# A minibinder meets the Wzt C-terminal domain

The target is a Wzt C-terminal domain-containing protein, possibly just one domain of it.

Target sequence: MRFECDVDVDFNGIVMFVYPKLADLFEGGVQPGQNVLRAFTTTDKGDEVLDKGVALPIMGVDDGTYRLRIFIDEAPCKERREVVFEDEYFYLNVVGGLYVADMAVLWDWEEFTGWTLLPVPTGMYRVSVAGVHLYNEVNDVDYGFDICLQTVSEPFHRTIEPRSDSRLIKIIR

Starting minibinder, 64 residues: SRKNYTEEELDEIIESYLRNFGIESPEEVDEDFVEELKEALRNGRGEHALLMMIAMYLYIKRQQ

Predicted structure:
Amino acid sequence: MRFECDVDVDFNGIVMFVYPKLADLFEGGVQPGQNVLRAFTTTDKGDEVLDKGVALPIMGVDDGTYRLRIFIDEAPCKERREVVFEDEYFYLNVVGGLYVADMAVLWDWEEFTGWTLLPVPTGMYRVSVAGVHLYNEVNDVDYGFDICLQTVSEPFHRTIEPRSDSRLIKIIR
Amino acid sequence: SRKNYTEEELDEIIESYLRNFGIESPEEVDEDFVEELKEALRNGRGEHALLMMIAMYLYIKRQQ
Repeated sequence: MRFECDVDVDFNGIVMFVYPKLADLFEGGVQPGQNVLRAFTTTDKGDEVLDKGVALPIMGVDDGTYRLRIFIDEAPCKERREVVFEDEYFYLNVVGGLYVADMAVLWDWEEFTGWTLLPVPTGMYRVSVAGVHLYNEVNDVDYGFDICLQTVSEPFHRTIEPRSDSRLIKIIR
Repeated sequence: SRKNYTEEELDEIIESYLRNFGIESPEEVDEDFVEELKEALRNGRGEHALLMMIAMYLYIKRQQ
């Protein structure tokens, strides 16, 4: 299964998230105007969202439009593709689809505004992120990310300890 | 819980994470923010929490 969309970035990152599970992290759900990003940066919620497969941030992304290509239980298309970086061993526990947006949607919460629904089936996934250059037939370049979701039968936990040699998403532009 | 980092470990981690945003040196950002990052590390914040702190900082600075 595969699909694609574009994401406009103006907040140094992209976030993919499981909306029902993200809302469950806050008593009474997330309120209009709430700064979810501040909660992620000042409490254990920022680490919890990765551990529980609730959100996957792609950070260090320059402003611009990016193509997201989503592959579920299949290999990415390699035609006219150059891989800039690859980061593996993320986890998503999808219920009710997977939303993708500019990181800014976490700054000032307004439900469904600026979110794109990815119709990912309910399930647990090991996720890899590849930063890619995509060339058309006349060698114009699009910048994007290939997101591979591999179905798993049990939760997958990523190490979250900071290290100087941590897996970091490189600038693709 | 509080983590035991050396100053050298803190400096190396912070330099690496800032580089993810195209910032080559901690001297390119506010000293108070660098201390905020160090304190978050000491308090055991994880990898992506720190990256989100940097993204938020850069966005706020751009609005000023």

The binder lays helix 3 across a largely hydrophobic surface. Its His48 rests against target Leu50, Pro57 and Phe90, its Met52 against target Leu37, Phe40 and Met59, and its Met56 reaches target Trp107. At either end of this helix, binder Arg45 and Arg62 pair with target aspartates. From helix 1, Phe21 covers target Asn12, Met59 and Gly60.

All structures and binding outcomes here are computed predictions, not measurements. Each mutant is built from and compared with the reference, the best design so far, which is initially the starting design.

## Helix 3 and its flanks

Problem: What does p.His48Phe/p.Met56Glu/p.Tyr59Phe do to helix 3?

Solution: It is predicted to be neutral, so the reference stays. Phe48 trades target Phe90 for Val49, Glu56 gains a salt bridge to target Arg38, and Phe59 keeps target Phe11. Losses elsewhere, including binder Ile60's contact with target Trp107, may offset the gains.

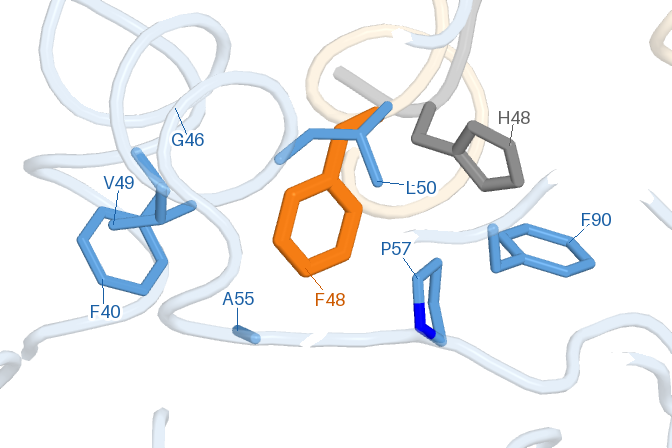
Binder p.His48Phe, old side chain gray and new orange, with target residues including Val49, Leu50, Pro57 and Phe90 in blue. Here and below, any dashes link polar atoms that lie close in one sampled model; only those that persist from model to model count as bonds in the text.

Problem: How does the conservative set p.Asn20Gln/p.Arg45Lys/p.Tyr59Phe fare?

Solution: It is strongly disfavored, and no reliable placement emerges. In the reference, Asn20 and Arg45 hydrogen-bond to the target backbone at Ile169 and Thr42, respectively. Similar chemistry may not preserve that geometry.

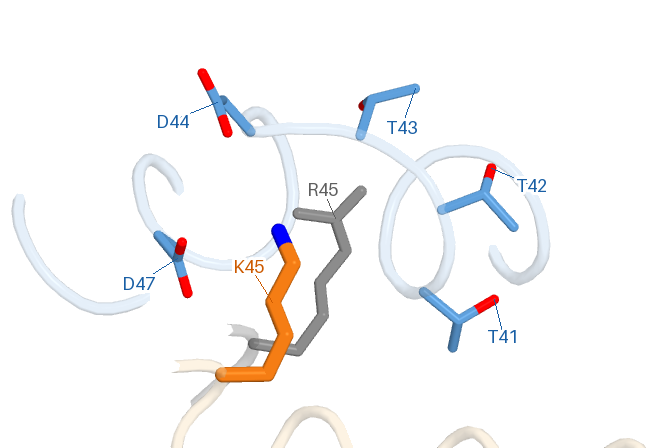
Binder p.Arg45Lys beside target Thr42, Asp44 and Asp47.

Problem: What about p.Asn20Ile/p.Glu47Met/p.Ala49Leu/p.Leu51Val, in helices 1 and 3?

Solution: The predicted effect is strongly negative, with an uncertain pose. Methionine cannot reproduce Glu47's salt bridge to target Arg158, and isoleucine lacks Asn20's polar amide. Either loss could contribute.

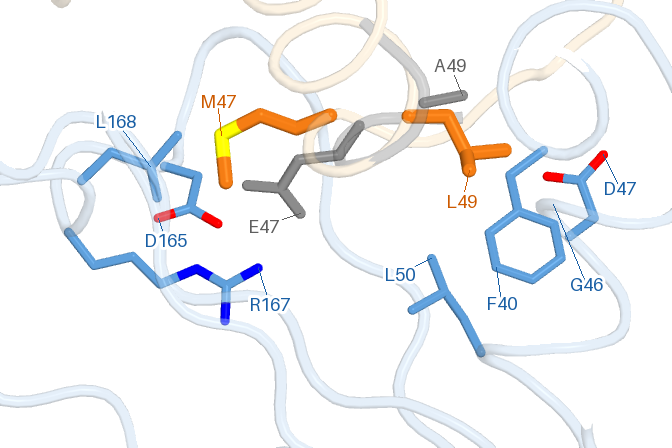
Binder p.Glu47Met/p.Ala49Leu near target Phe40, Asp47 and Leu50.

Problem: And p.Asn20Glu/p.Leu50Ile/p.Met56Ala, in the same helices?

Solution: The calculation strongly disfavors it and cannot place it securely. Alanine probably falls short of target Leu37 and Trp107, which Met56 reaches, but its share of the result is unknown.

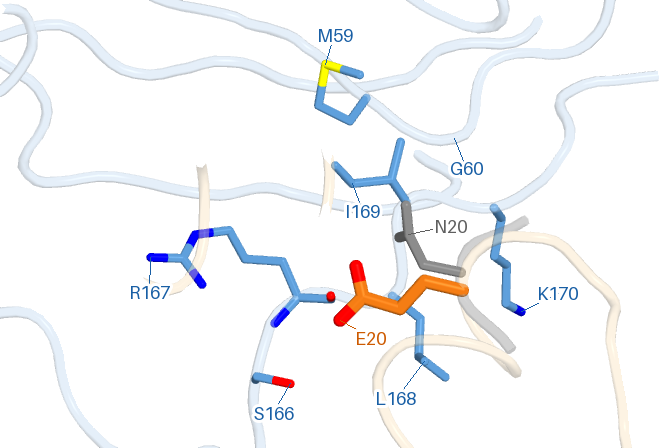
Binder p.Asn20Glu near target Leu168, Ile169 and Lys170.

Problem: What follows from the less polar set p.Glu12Phe/p.Ser16Met/p.Ala49Gly/p.Arg62Leu?

Solution: It is predicted to be highly deleterious, leaving no dependable pose. Leucine cannot keep Arg62's salt bridges to target Asp10 and Asp63, and methionine lacks the hydroxyl with which Ser16 can bond to target Ser164.

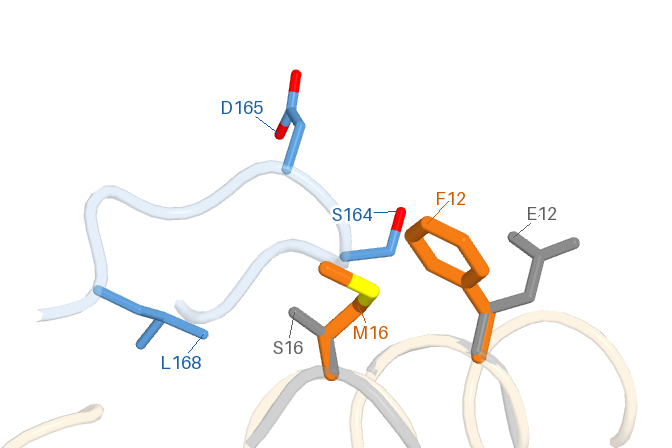
Binder p.Glu12Phe/p.Ser16Met, overlaid on the earlier design's pose, near target Ser164, Asp165 and Leu168.

Problem: How does p.Phe21Trp/p.Arg45Pro/p.Met56Glu compare?

Solution: It is strongly disfavored, and its placement is unresolved. Glu56 also appears in the neutral mutant, so suspicion falls on the larger ring beside target Met59, or on a loop proline unable to pair with target Asp44.

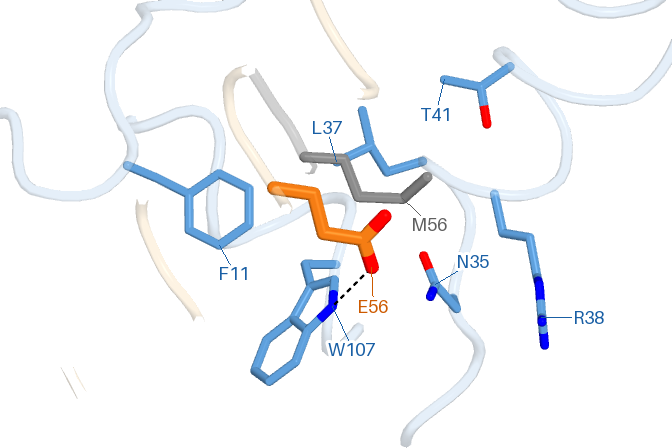
Binder p.Met56Glu among target Leu37, Arg38 and Trp107.

Problem: What happens with p.Ser16Tyr/p.Asn20Gln/p.Met56Gln/p.Arg62Lys?

Solution: The predicted effect is negative. Tyr16 leans on target Arg167, but the hydrogen bonds from binder positions 16 and 20 to the target backbone disappear. Gln56 loses target Thr41 and Trp107 while gaining Phe11, and binder Glu47 loses its bridge to target Arg158. Lys62 preserves arginine's contacts, suggesting the cost lies elsewhere.

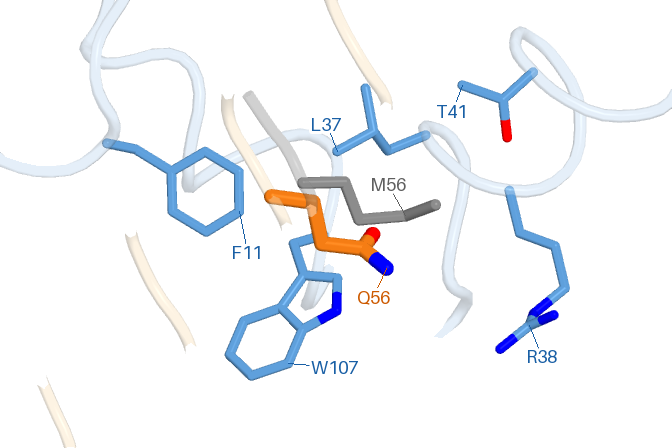
Binder p.Met56Gln among target Phe11, Leu37 and Trp107.

## The loop before helix 3

Problem: What is the effect of p.Tyr17Ser/p.Arg45Lys/p.Met53Asn?

Solution: It is predicted to be highly deleterious, with no trustworthy pose. Binder Tyr17 normally covers target Pro162 and Leu168, and Met53 covers target Thr41. Small polar replacements probably bury less of that surface.

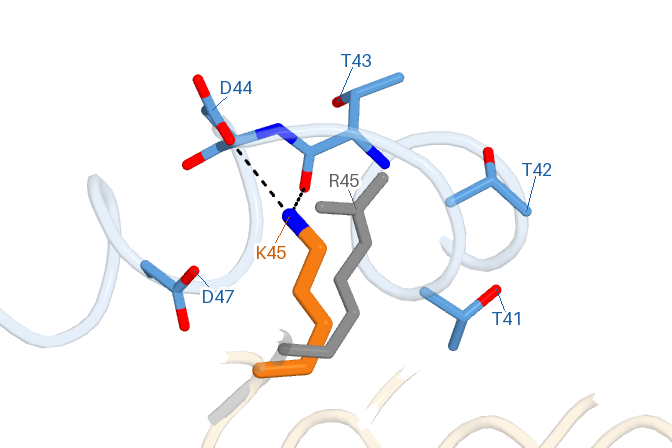
Binder p.Arg45Lys near target Thr42, Thr43 and Asp44.

Problem: And p.Gly44Asn/p.Arg45Ala/p.Ala49Met, where the loop meets the helix?

Solution: The calculation strongly disfavors it and settles on no placement. Ala45 cannot form a salt bridge with target Asp44, and methionine may crowd the spot where Ala49 only grazes target Phe40 and Thr41.

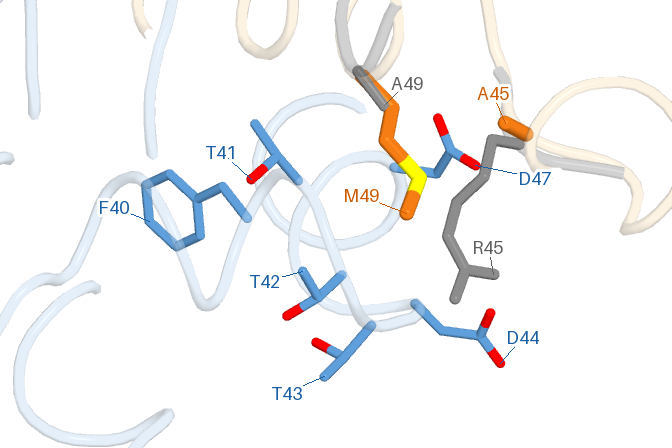
Binder p.Arg45Ala/p.Ala49Met beside target Phe40, Thr41 and Asp44.

## The surface around target Met59 and Asn12

Problem: How does helix 3 respond to p.His48Ile/p.Leu51Phe/p.Ala55Ser?

Solution: The predicted effect is strongly negative, and the new contacts are uncertain. Branched isoleucine may fit target Pro57 less well than a flat ring, while phenylalanine may overfill Leu51's place against target Met59 and Leu168.

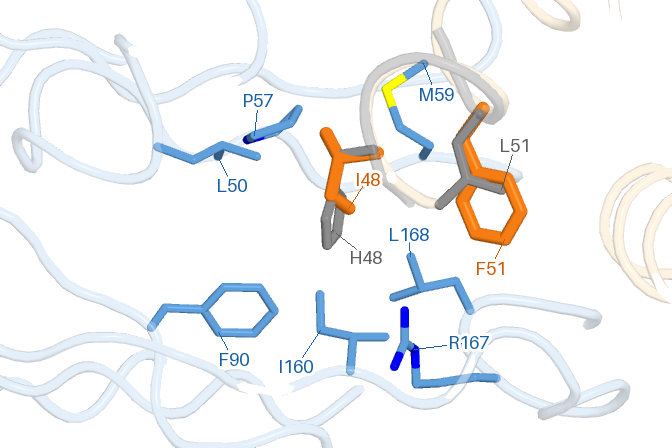
Binder p.His48Ile/p.Leu51Phe near target Pro57, Met59 and Leu168.

Problem: What about p.Ser16Asp/p.Phe21Leu/p.Ala55Trp/p.Tyr59Ile?

Solution: This mutant is strongly disfavored and has no reliable pose. Binder Ala55 lies close enough for its backbone to hydrogen-bond to target Asn12, so tryptophan may not fit. The rings facing target Met59 and Phe11 also go.

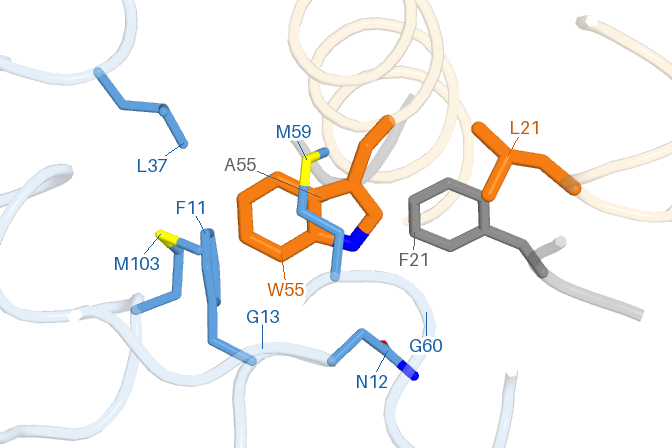
Binder p.Phe21Leu/p.Ala55Trp near target Phe11, Asn12 and Met59.

Problem: Where does the scattered set p.Lys3Met/p.Asn20His/p.Leu41Phe/p.Ala55Ile lead?

Solution: It is predicted to be highly deleterious, with its placement in doubt. Met3 lacks the charge that pairs with target Glu161, and Ile55 adds bulk near target Asn12, though neither effect is isolated.

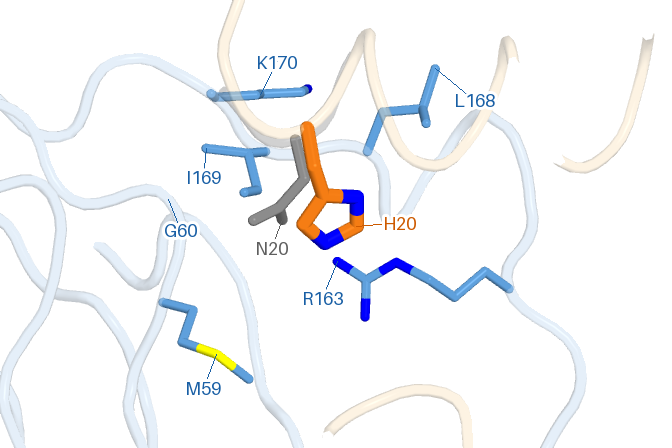
Binder p.Asn20His near target Met59, Leu168 and Ile169.

Problem: How does p.Tyr5Trp/p.Glu12Asp/p.Leu51Tyr fare?

Solution: The predicted effect is strongly negative, and no clear pose results. Binder Tyr5 and Glu12 only skim the target, making a bulky Tyr51 against target Met59 the likelier cause.

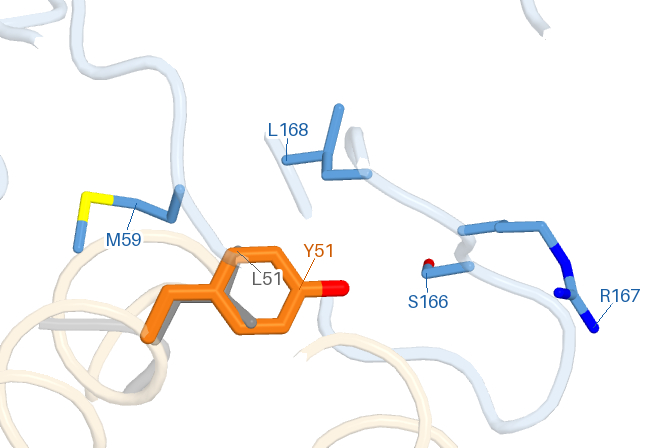
Binder p.Leu51Tyr beside target Met59 and Leu168.

Problem: And p.Tyr5Met/p.Phe21Asn/p.His48Tyr?

Solution: It is strongly disfavored and cannot be positioned reliably. Asn21 gives up the hydrophobic ring over target Met59, and Tyr48 may push a hydroxyl into the nonpolar site around target Leu50 and Pro57.

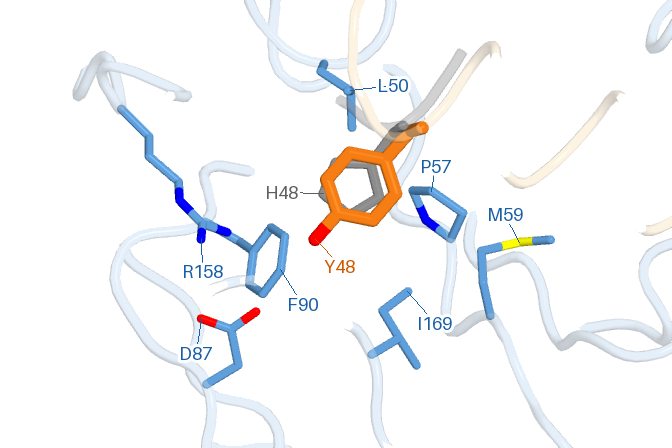
Binder p.His48Tyr among target Leu50, Pro57 and Phe90.

## Along helices 1 and 3

Problem: With the starting design still the reference, what does p.Ser16Asp/p.Met56Glu/p.Tyr59Phe do?

Solution: It is predicted to be strongly beneficial and becomes the reference. Glu56 retains methionine's contact with target Leu37 while adding a salt bridge to target Arg38 and a hydrogen bond to Thr41. Phe59 touches target Trp107 as well as Phe11, and Asp16 shifts its hydrogen bond from the backbone of target Ser164 to that of Asp165. Binder Arg45 also gains a bridge to target Asp47.

Glutamate plausibly suits a hydrophobic patch with a positive rim. Yet the neutral mutant also carries Glu56 and Phe59, so the difference lies in adding Asp16, retaining His48, or both.

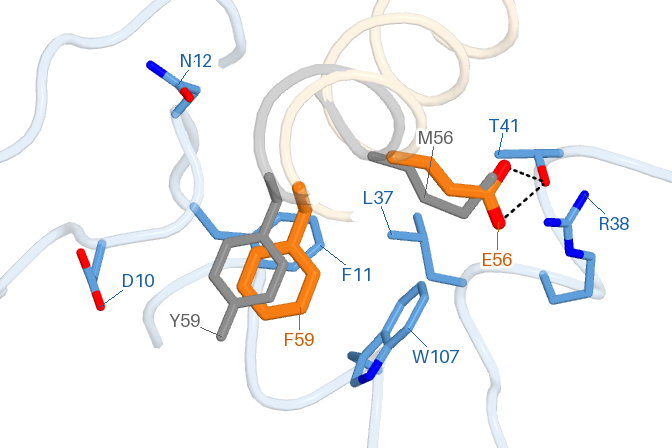
Binder p.Met56Glu/p.Tyr59Phe among target Phe11, Arg38, Thr41 and Trp107.

Problem: On this new reference, what does p.Asn20Gln/p.Met52Gly/p.Arg62Lys do?

Solution: The predicted effect is negative, and the reference stays. Gly52 gives up methionine's extensive packing, including that against target Phe40, Pro57 and Met59. Gln20 loses the hydrogen bonds to the target backbone at Leu168 and Ile169, while Lys62 keeps arginine's partners. Either loss could explain the result.

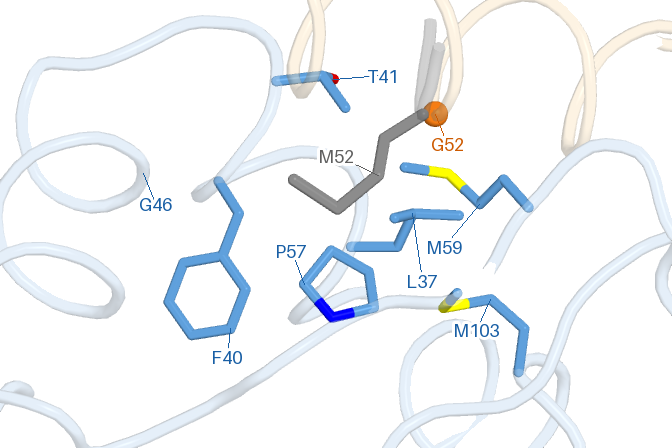
Binder p.Met52Gly among target Leu37, Phe40, Pro57 and Met59.

Problem: What about p.His48Phe/p.Leu51Lys/p.Met52Gly/p.Arg62Lys, all in helix 3?

Solution: It is favored by the calculation and becomes the reference. Phe48 loses target Phe90 and histidine's hydrogen bond to Pro57, but spreads over target Phe40, Gly46, Val49, Leu50, Pro57 and Met59, much of it Met52's former ground. Lys51 lies against target Met59 as leucine does, and Lys62 keeps the salt bridges.

Phe48 appears alongside Met52 in a neutral mutant, and Gly52 alongside His48 in a disfavored one. Glycine may therefore make room for the ring, although Lys51 and the other differences prevent a firm attribution.

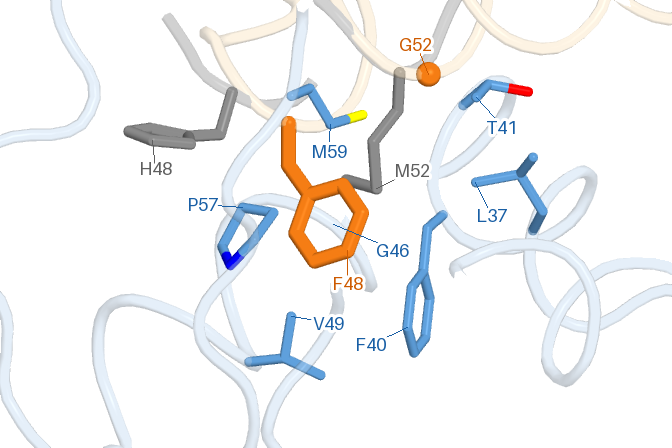
Binder p.His48Phe/p.Met52Gly among target Phe40, Val49, Pro57 and Met59.

Problem: From there, what is the effect of p.Asn20Tyr/p.Gly22Tyr/p.Leu58Gln?

Solution: It is predicted to be deleterious and is not carried forward. Tyr20 exchanges asparagine's hydrogen bond, now to the backbone of target Met59, for one to target Asp87, and loop residue Tyr22 engages target Lys170. However, Gln58 only brushes target Asn12, where leucine sits snugly, and binder Lys62 loses its bridge to target Asp10. These losses may outweigh the additions.

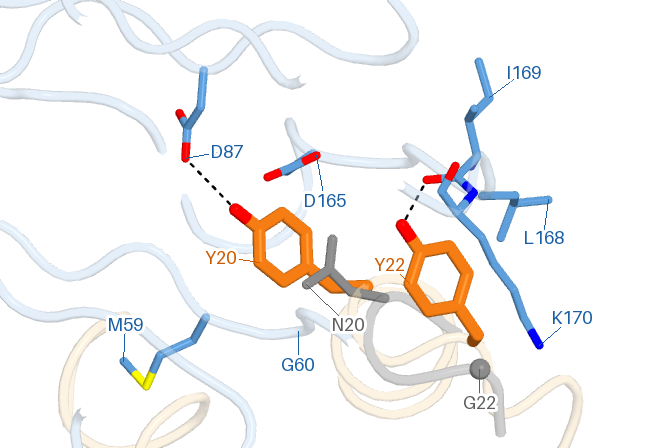
Binder p.Asn20Tyr/p.Gly22Tyr near target Met59, Asp87 and Lys170.

## The whole interface

The best design carries p.Ser16Asp/p.His48Phe/p.Leu51Lys/p.Met52Gly/p.Met56Glu/p.Tyr59Phe/p.Arg62Lys. It is strongly favored over the start, and its interface is modelled with confidence.

Final sequence: SRKNYTEEELDEIIEDYLRNFGIESPEEVDEDFVEELKEALRNGRGEFALKGMIAEYLFIKKQQ

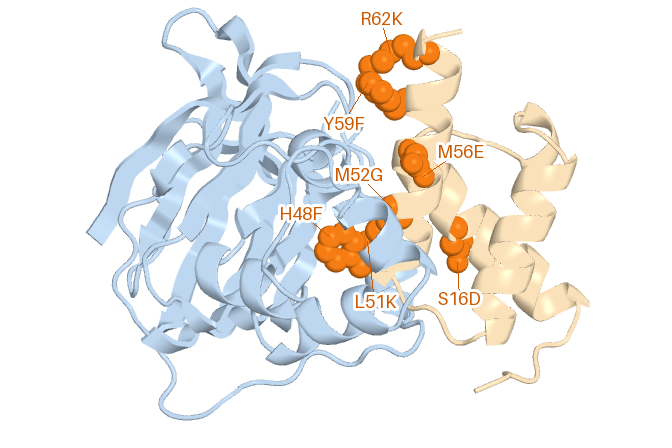
The final complex, with the target pale blue, the binder pale orange and side chains that differ from the start as orange spheres.

What does this target want? The predictions favor a hydrophobic center: binder Phe48, with Gly52 nearby, against target Phe40, Leu50 and Pro57; Phe21 over target Met59; and Phe59 against target Phe11 and Trp107. Around it they favor complementary charges: Arg45 for target Asp44, Glu47 for target Arg158, Glu56 for target Arg38, and lysine or arginine at 62 for target Asp10 and Asp63. They also favor keeping Asn20, which hydrogen-bonds to the target backbone. Binder Asp16 arrives with the largest gain but makes no clear contact in the final complex, so its role is unexplained.

The predictions disfavor every mutant that replaces binder Asn20, Phe21 or Arg45, enlarges binder Ala49 or Ala55, or puts an aromatic ring at position 51. Because those edits always come with others, they are cautions rather than rules for single residues.